Q: The target is a DUF3244 domain-containing protein from a Flavobacteriaceae bacterium.

Target sequence: MKKLLLIGFIFFAVISSGFSKSGLTIPVNQTFILGELNAKNYSAEFANVSEFKVLITIQSKTSAQILNELELQPNQKIKLFISKDEIAYFKNDNEQVVKVSLDLNKGVEGMRYIKEK

Starting minibinder sequence: DRIDRIIDETFSLFDQALDYIDKSEADDAAEVKKEVLAYKHKVTNALNQPGITEDQAKEVRSEVSAMLSQIQ

A: Every structure and outcome discussed here is computed, and none is measured.

Q: What does V43A do to the starting design?

A: Predicted affinity falls sharply. The binder's Val43, in helix 2, has no lasting contact with the target, and the alanine variant cannot be placed reliably, so the contacts do not explain the loss. Valine may help the binder's helices pack together. The starting design remains the template on which substitutions are made.

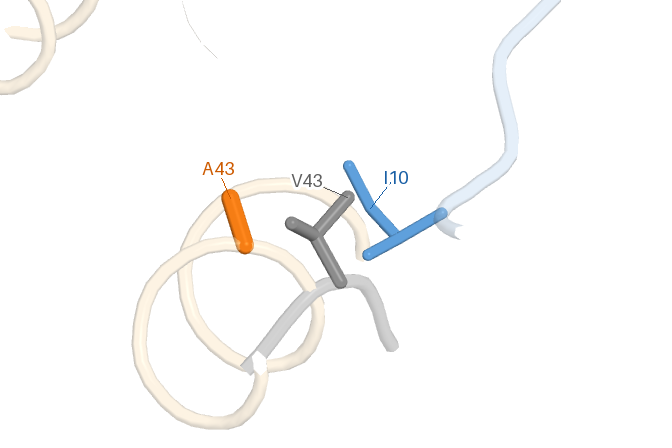
Close-up of V43A with target Ile10, showing the old side chain in gray, the new one in orange and the target in blue. These views use one predicted model apiece and draw its polar contacts as dashes; the text follows the consensus of the predictions, so the two can differ.

Q: What about F11N?

A: It causes a large fall in predicted affinity. Phe11, in the binder's helix 1, rests against the target's Lys79, Leu80 and Phe81, while the asparagine variant has no dependable binding position. A small polar amide probably cannot cover this stretch of strand as a broad aromatic ring does.

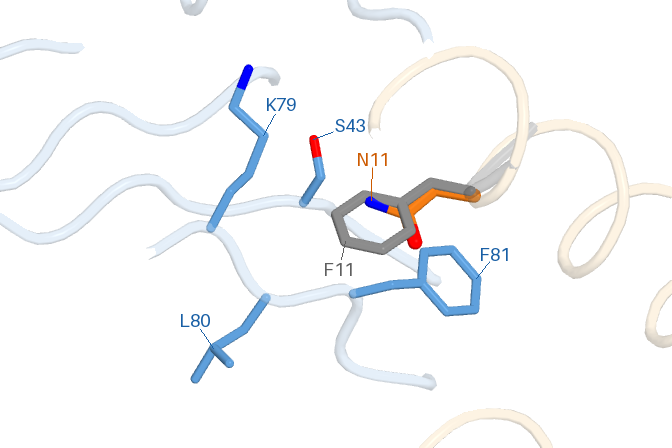
F11N with target Ser43, Lys79, Leu80 and Phe81.

Q: How does E63Q fare?

A: Predicted affinity drops steeply. The binder's Glu63 lies in helix 3 and makes no persistent target contact, yet removing its charge leaves the docking uncertain. The interface offers no explanation.

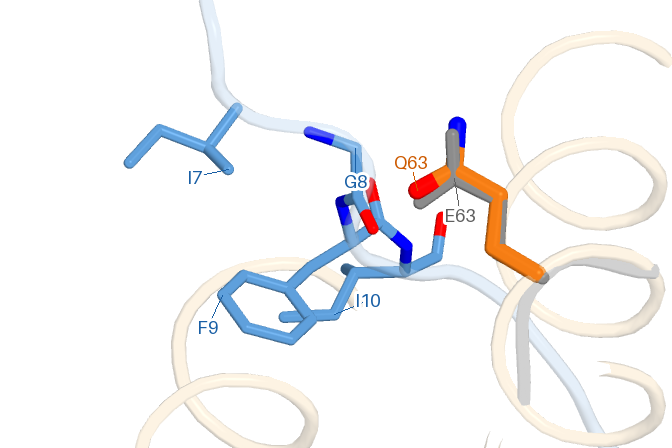
E63Q with target Ile7, Gly8, Phe9 and Ile10.

Q: And I6V?

A: Predicted affinity is about the same. Neither isoleucine nor valine at this helix 1 position touches the target consistently. The binder shifts, but it seems to tolerate the shorter side chain. The template keeps Ile6.

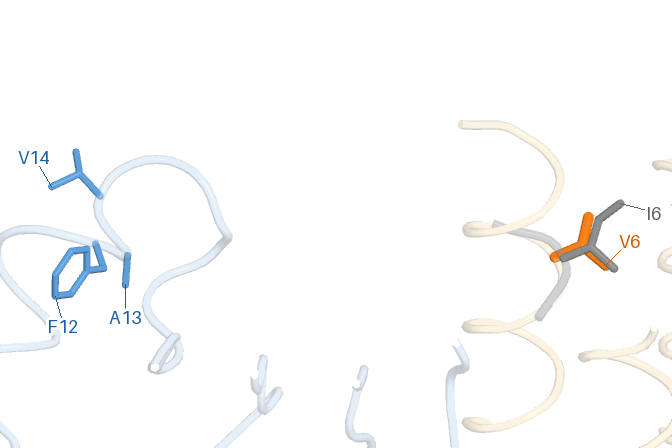
I6V with target Phe12, Ala13 and Val14.

Q: What happens with K23G?

A: Predicted affinity rises, and this variant becomes the template. Neither the binder's Lys23, in helix 1, nor the glycine replacing it has a stable target contact, so direct interactions do not account for the gain. The binder does sit differently, and glycine's backbone freedom may allow that adjustment.

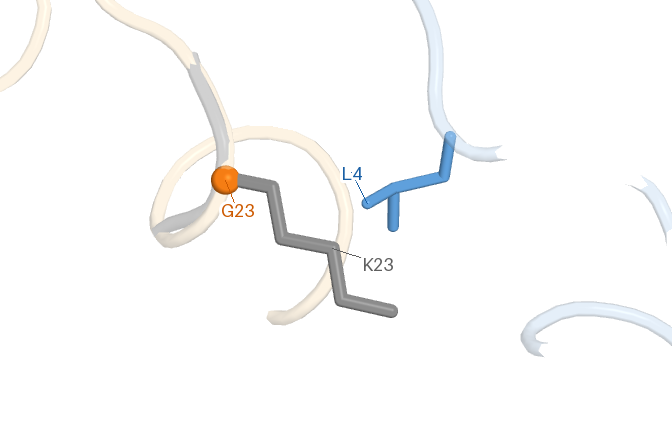
K23G with target Leu4.

Q: What does D8Y do to the template carrying Gly23?

A: It brings a steep fall in predicted affinity. Asp8, in the binder's helix 1, forms a salt bridge with the target's Lys79. Tyrosine is bulky and uncharged, and no trustworthy complex emerges with it. Losing the charge pair is a likely cause, though the added bulk could also matter.

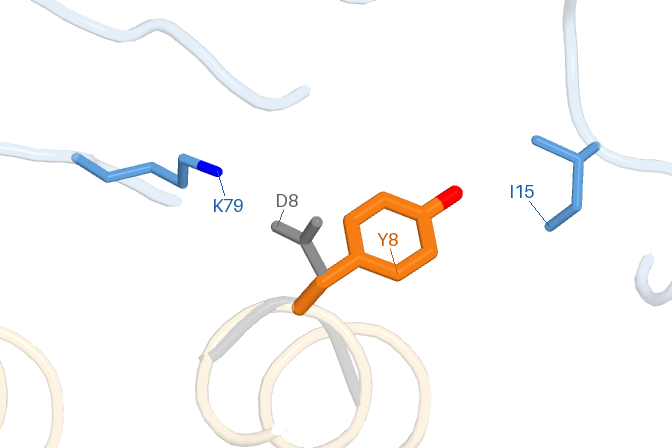
D8Y with target Ile15 and Lys79.

Q: What is the effect of K40E?

A: Predicted affinity falls a long way. The binder's Lys40, in helix 2, lies against the target's Phe81, hydrogen-bonds to that residue's backbone and forms a salt bridge with target Glu86. The glutamate variant has no reliable placement. A carboxylate cannot donate that hydrogen bond and would probably repel Glu86.

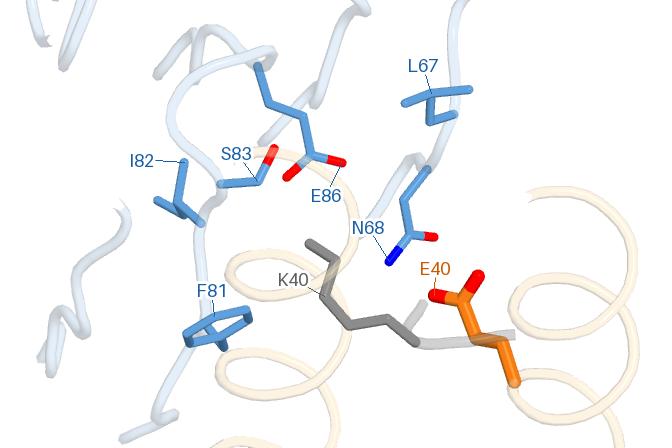
K40E with target Leu67, Asn68, Phe81, Ile82, Ser83 and Glu86.

Q: How does D19E compare with the template?

A: There is little change in predicted affinity. The binder's Asp19, in helix 1, only grazes the target's Asn41, and glutamate does the same although the binder moves. The extra length appears to add nothing at this edge of the interface, and Asp19 stays.

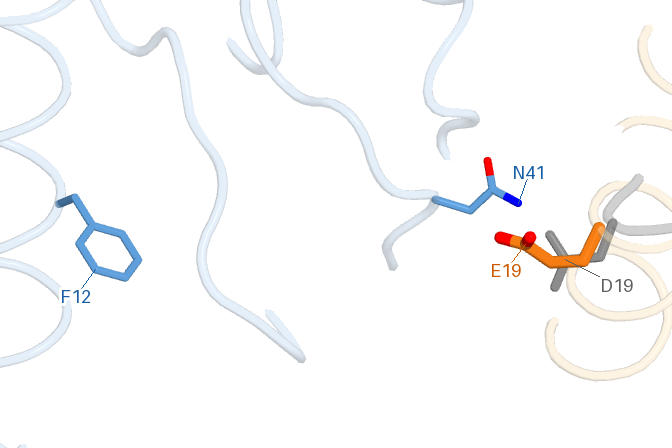
D19E with target Phe12 and Asn41.

Q: What comes of L37K?

A: A large drop in predicted affinity. Leu37, in the binder's helix 2, brushes the target's Ser83 and Glu86. A lysine might seem a natural partner for that glutamate, but the variant cannot be docked with confidence. The position may need a nonpolar side chain, or the new charge may disturb the neighboring Lys40 of the binder.

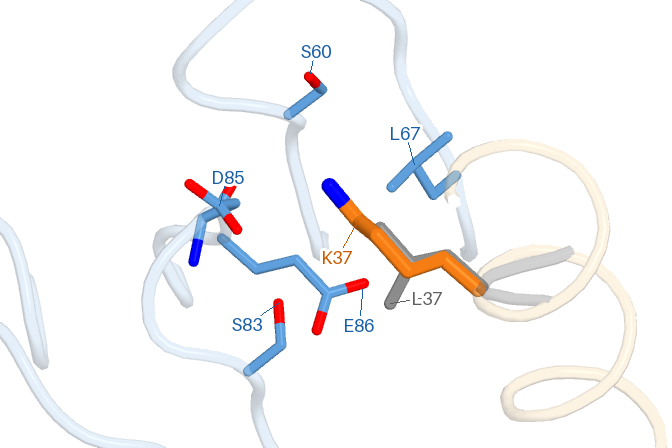
L37K with target Ser60, Leu67, Ser83, Asp85 and Glu86.

Q: And L37M, at the same position?

A: Predicted affinity holds roughly level. Methionine packs against the target's Ser83 and Glu86 more fully than leucine does, and the binder's Phe11 also reaches target Ser43. The added contact brings no clear benefit, so Leu37 stays. Together with the lysine variant, this suggests that nonpolar character matters more here than exact shape.

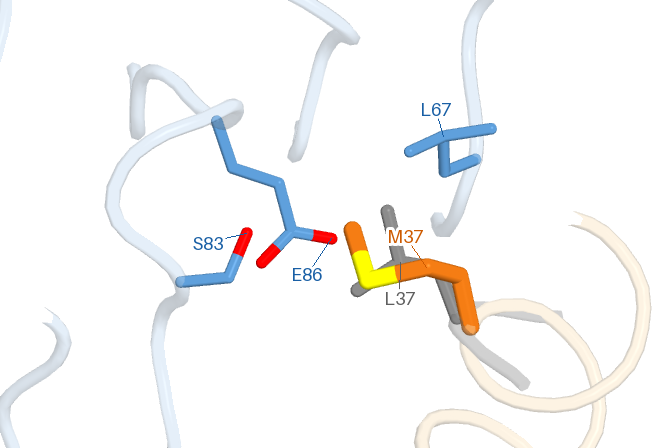
L37M with target Leu67, Ser83 and Glu86.

Q: What does H41N do?

A: It raises predicted affinity, so Asn41 joins Gly23 in the template. The binder's His41, in helix 2, lies against the target's Ile58, Leu67 and Asn68 and hydrogen-bonds to Asn68 and Glu86. Asparagine gives up the Ile58 contact and the hydrogen bond to Asn68, but still packs against Leu67 and Asn68 and bonds to Glu86. The binder shifts, and its Phe11 gains contact with target Ser43, as it does with L37M. The compact amide may let the helices settle better while preserving the link to Glu86.

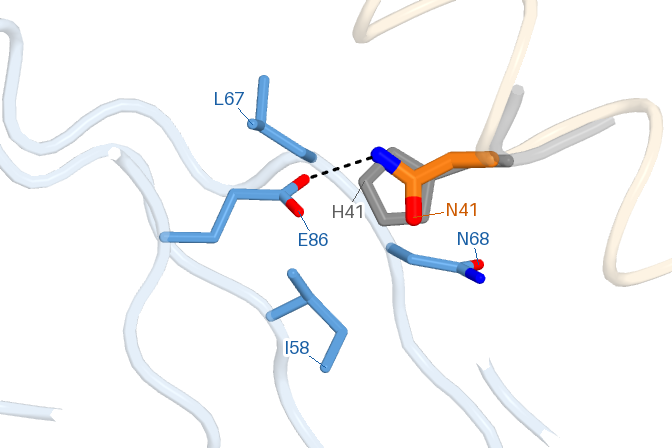
H41N with target Ile58, Leu67, Asn68 and Glu86.

Q: What about D15E?

A: Predicted affinity is essentially unchanged. Asp15, in the binder's helix 1, hydrogen-bonds to the target's Asn41 and touches its Phe81. Glutamate packs against these residues and forms a salt bridge with target Lys106 as the binder shifts, but the hydrogen bond is lost. Gain and loss may cancel, and the template keeps Asp15.

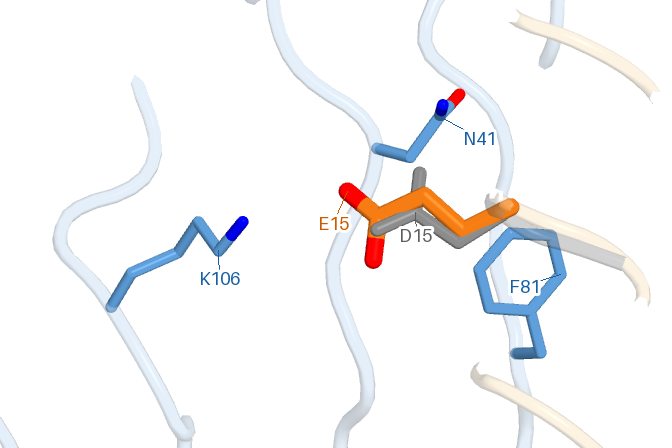
D15E with target Asn41, Phe81 and Lys106.

Q: How does D22Q turn out?

A: Predicted affinity falls markedly. The binder's Asp22, in helix 1, forms a salt bridge with the target's Lys84 while sitting near the like charge of target Asp85. Neutral glutamine would remove attraction and repulsion alike, and the variant has no well-defined binding position. The attraction to Lys84 seems to matter more.

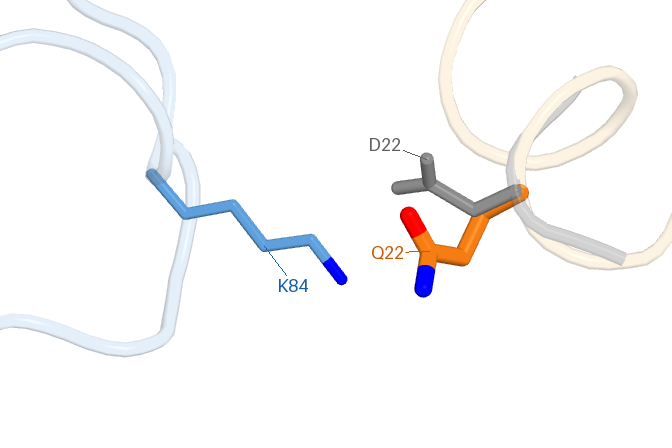
D22Q with target Lys84.

Q: What happens with N45E?

A: The fall in predicted affinity is large. The binder's Asn45, in helix 2, hydrogen-bonds to the target's Asn68, and with glutamate the complex becomes uncertain. Asparagine can both donate and accept hydrogen bonds, whereas glutamate's carboxylate only accepts them. Its length and charge may also suit this spot poorly.

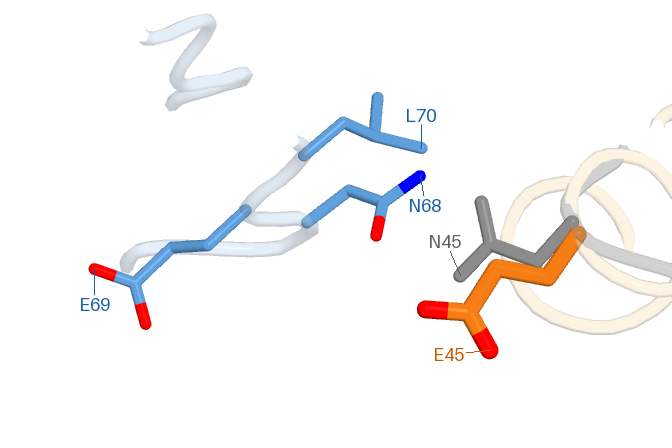
N45E with target Asn68, Glu69 and Leu70.

Q: And N41S?

A: Predicted affinity goes down sharply. The binder's Asn41 packs against the target's Leu67 and Asn68 and hydrogen-bonds to Glu86, whereas the serine variant finds no convincing placement. Serine is probably too short to span these residues. Since asparagine also does better than histidine, the site seems to favor a polar side chain of intermediate size.

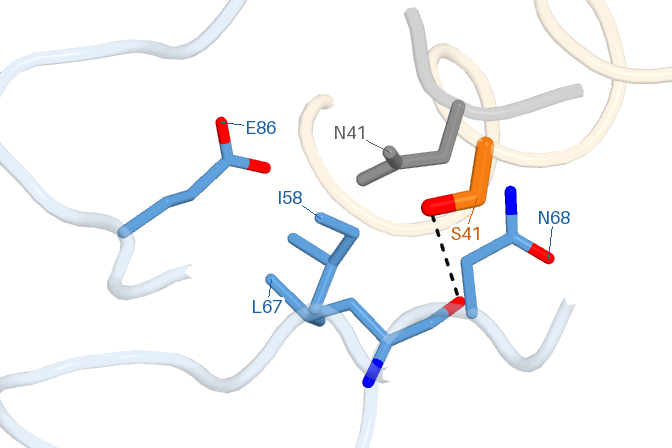
N41S with target Ile58, Leu67, Asn68 and Glu86.

Q: What is the result of D8P?

A: Predicted affinity falls heavily. Like tyrosine, proline cannot keep the salt bridge between the binder's Asp8 and the target's Lys79, and again the docking is unreliable. Proline also lacks the backbone hydrogen that a helix uses for bonding, so it may distort helix 1. The loss shared by these very different replacements points to the negative charge.

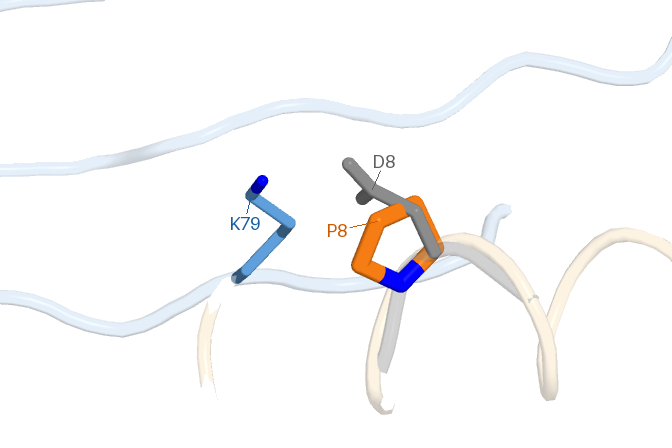
D8P with target Lys79.

Q: How about K40Q?

A: It lowers predicted affinity greatly. Glutamine still lies against the target's Phe81, but the hydrogen bond from the binder's Lys40 to that backbone is gone, as is the salt bridge with target Glu86. Since a neutral side chain fares badly too, repulsion is unlikely to be the whole story for K40E. The position appears to need lysine's positively charged, hydrogen-donating tip.

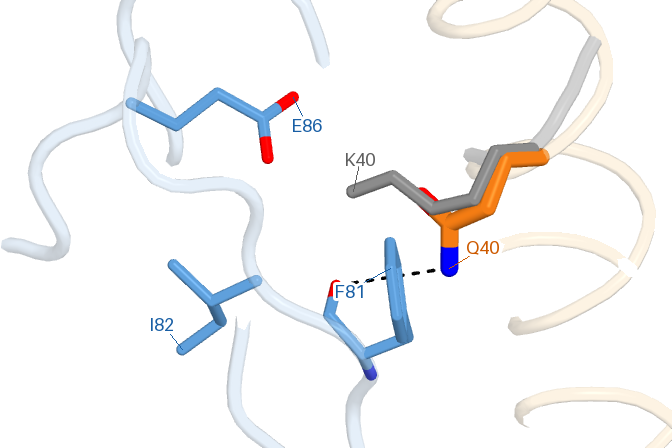
K40Q with target Phe81, Ile82 and Glu86.

Q: What does T44I do?

A: Predicted affinity rises, and the substitution enters the template. The binder's Thr44, in helix 2, rests on the target's Leu80. Isoleucine keeps that contact and also reaches target Phe81, with a shift in the binder's position. Replacing a hydroxyl with a larger hydrocarbon group plausibly gives a better match to these nonpolar residues.

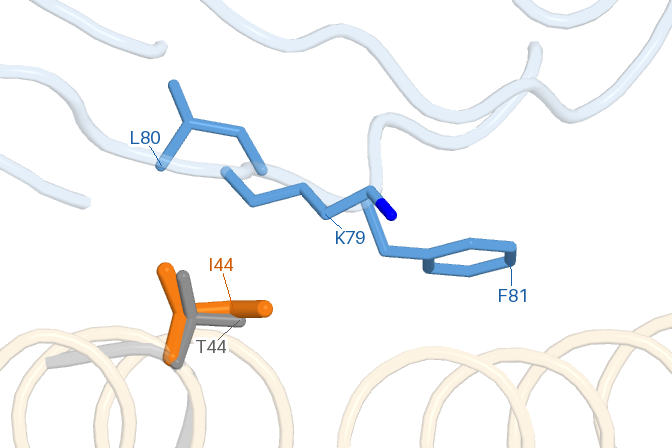
T44I with target Lys79, Leu80 and Phe81.

Q: Which design is best overall?

A: The one carrying K23G+H41N+T44I. Its predicted affinity is far above that of the starting design, and its interface is modelled with confidence.

Final sequence: DRIDRIIDETFSLFDQALDYIDGSEADDAAEVKKEVLAYKNKVINALNQPGITEDQAKEVRSEVSAMLSQIQ

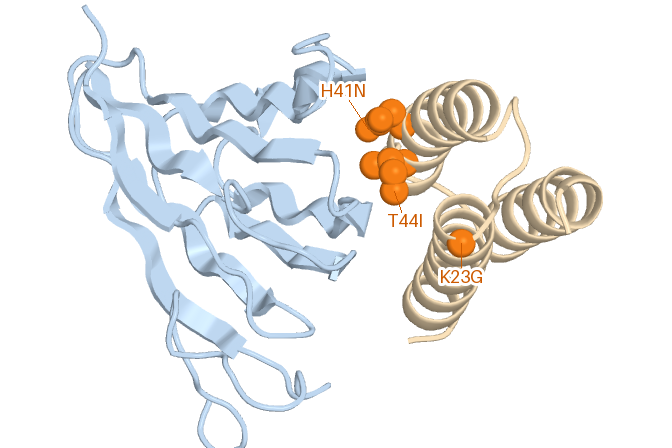
The final complex, with the target in pale blue, the binder in pale orange and the side chains that differ from the start as orange spheres.

Q: What does this target want from a binder?

A: The predictions favor nonpolar cover over the target's strand from Lys79 to Phe81. The binder supplies it with aromatic Phe11 and aliphatic Ile44, supported by Phe14 and Leu18, which are not varied here.

Around that patch, they favor complementary charges: binder Asp8 for target Lys79, Asp22 for target Lys84, and Lys40 for target Glu86 and the Phe81 backbone. Binder Lys33 also pairs with target Asp85, though its contribution is untested. Asparagine is preferred at binder position 41, facing target Leu67, Asn68 and Glu86, and at position 45, bonding to target Asn68. Binder positions 15 and 19 accept either acidic residue, and position 37 accepts leucine or methionine.

The predictions argue against removing the charges at binder positions 8, 22 and 40, or introducing lysine at 37 or glutamate at 45. They also disfavor a small polar residue at 11 and shortening 41 to serine. Away from the steady contacts, they favor Gly23 and keeping Val43 and Glu63, so a position that makes no lasting contact with the target is not necessarily free to change.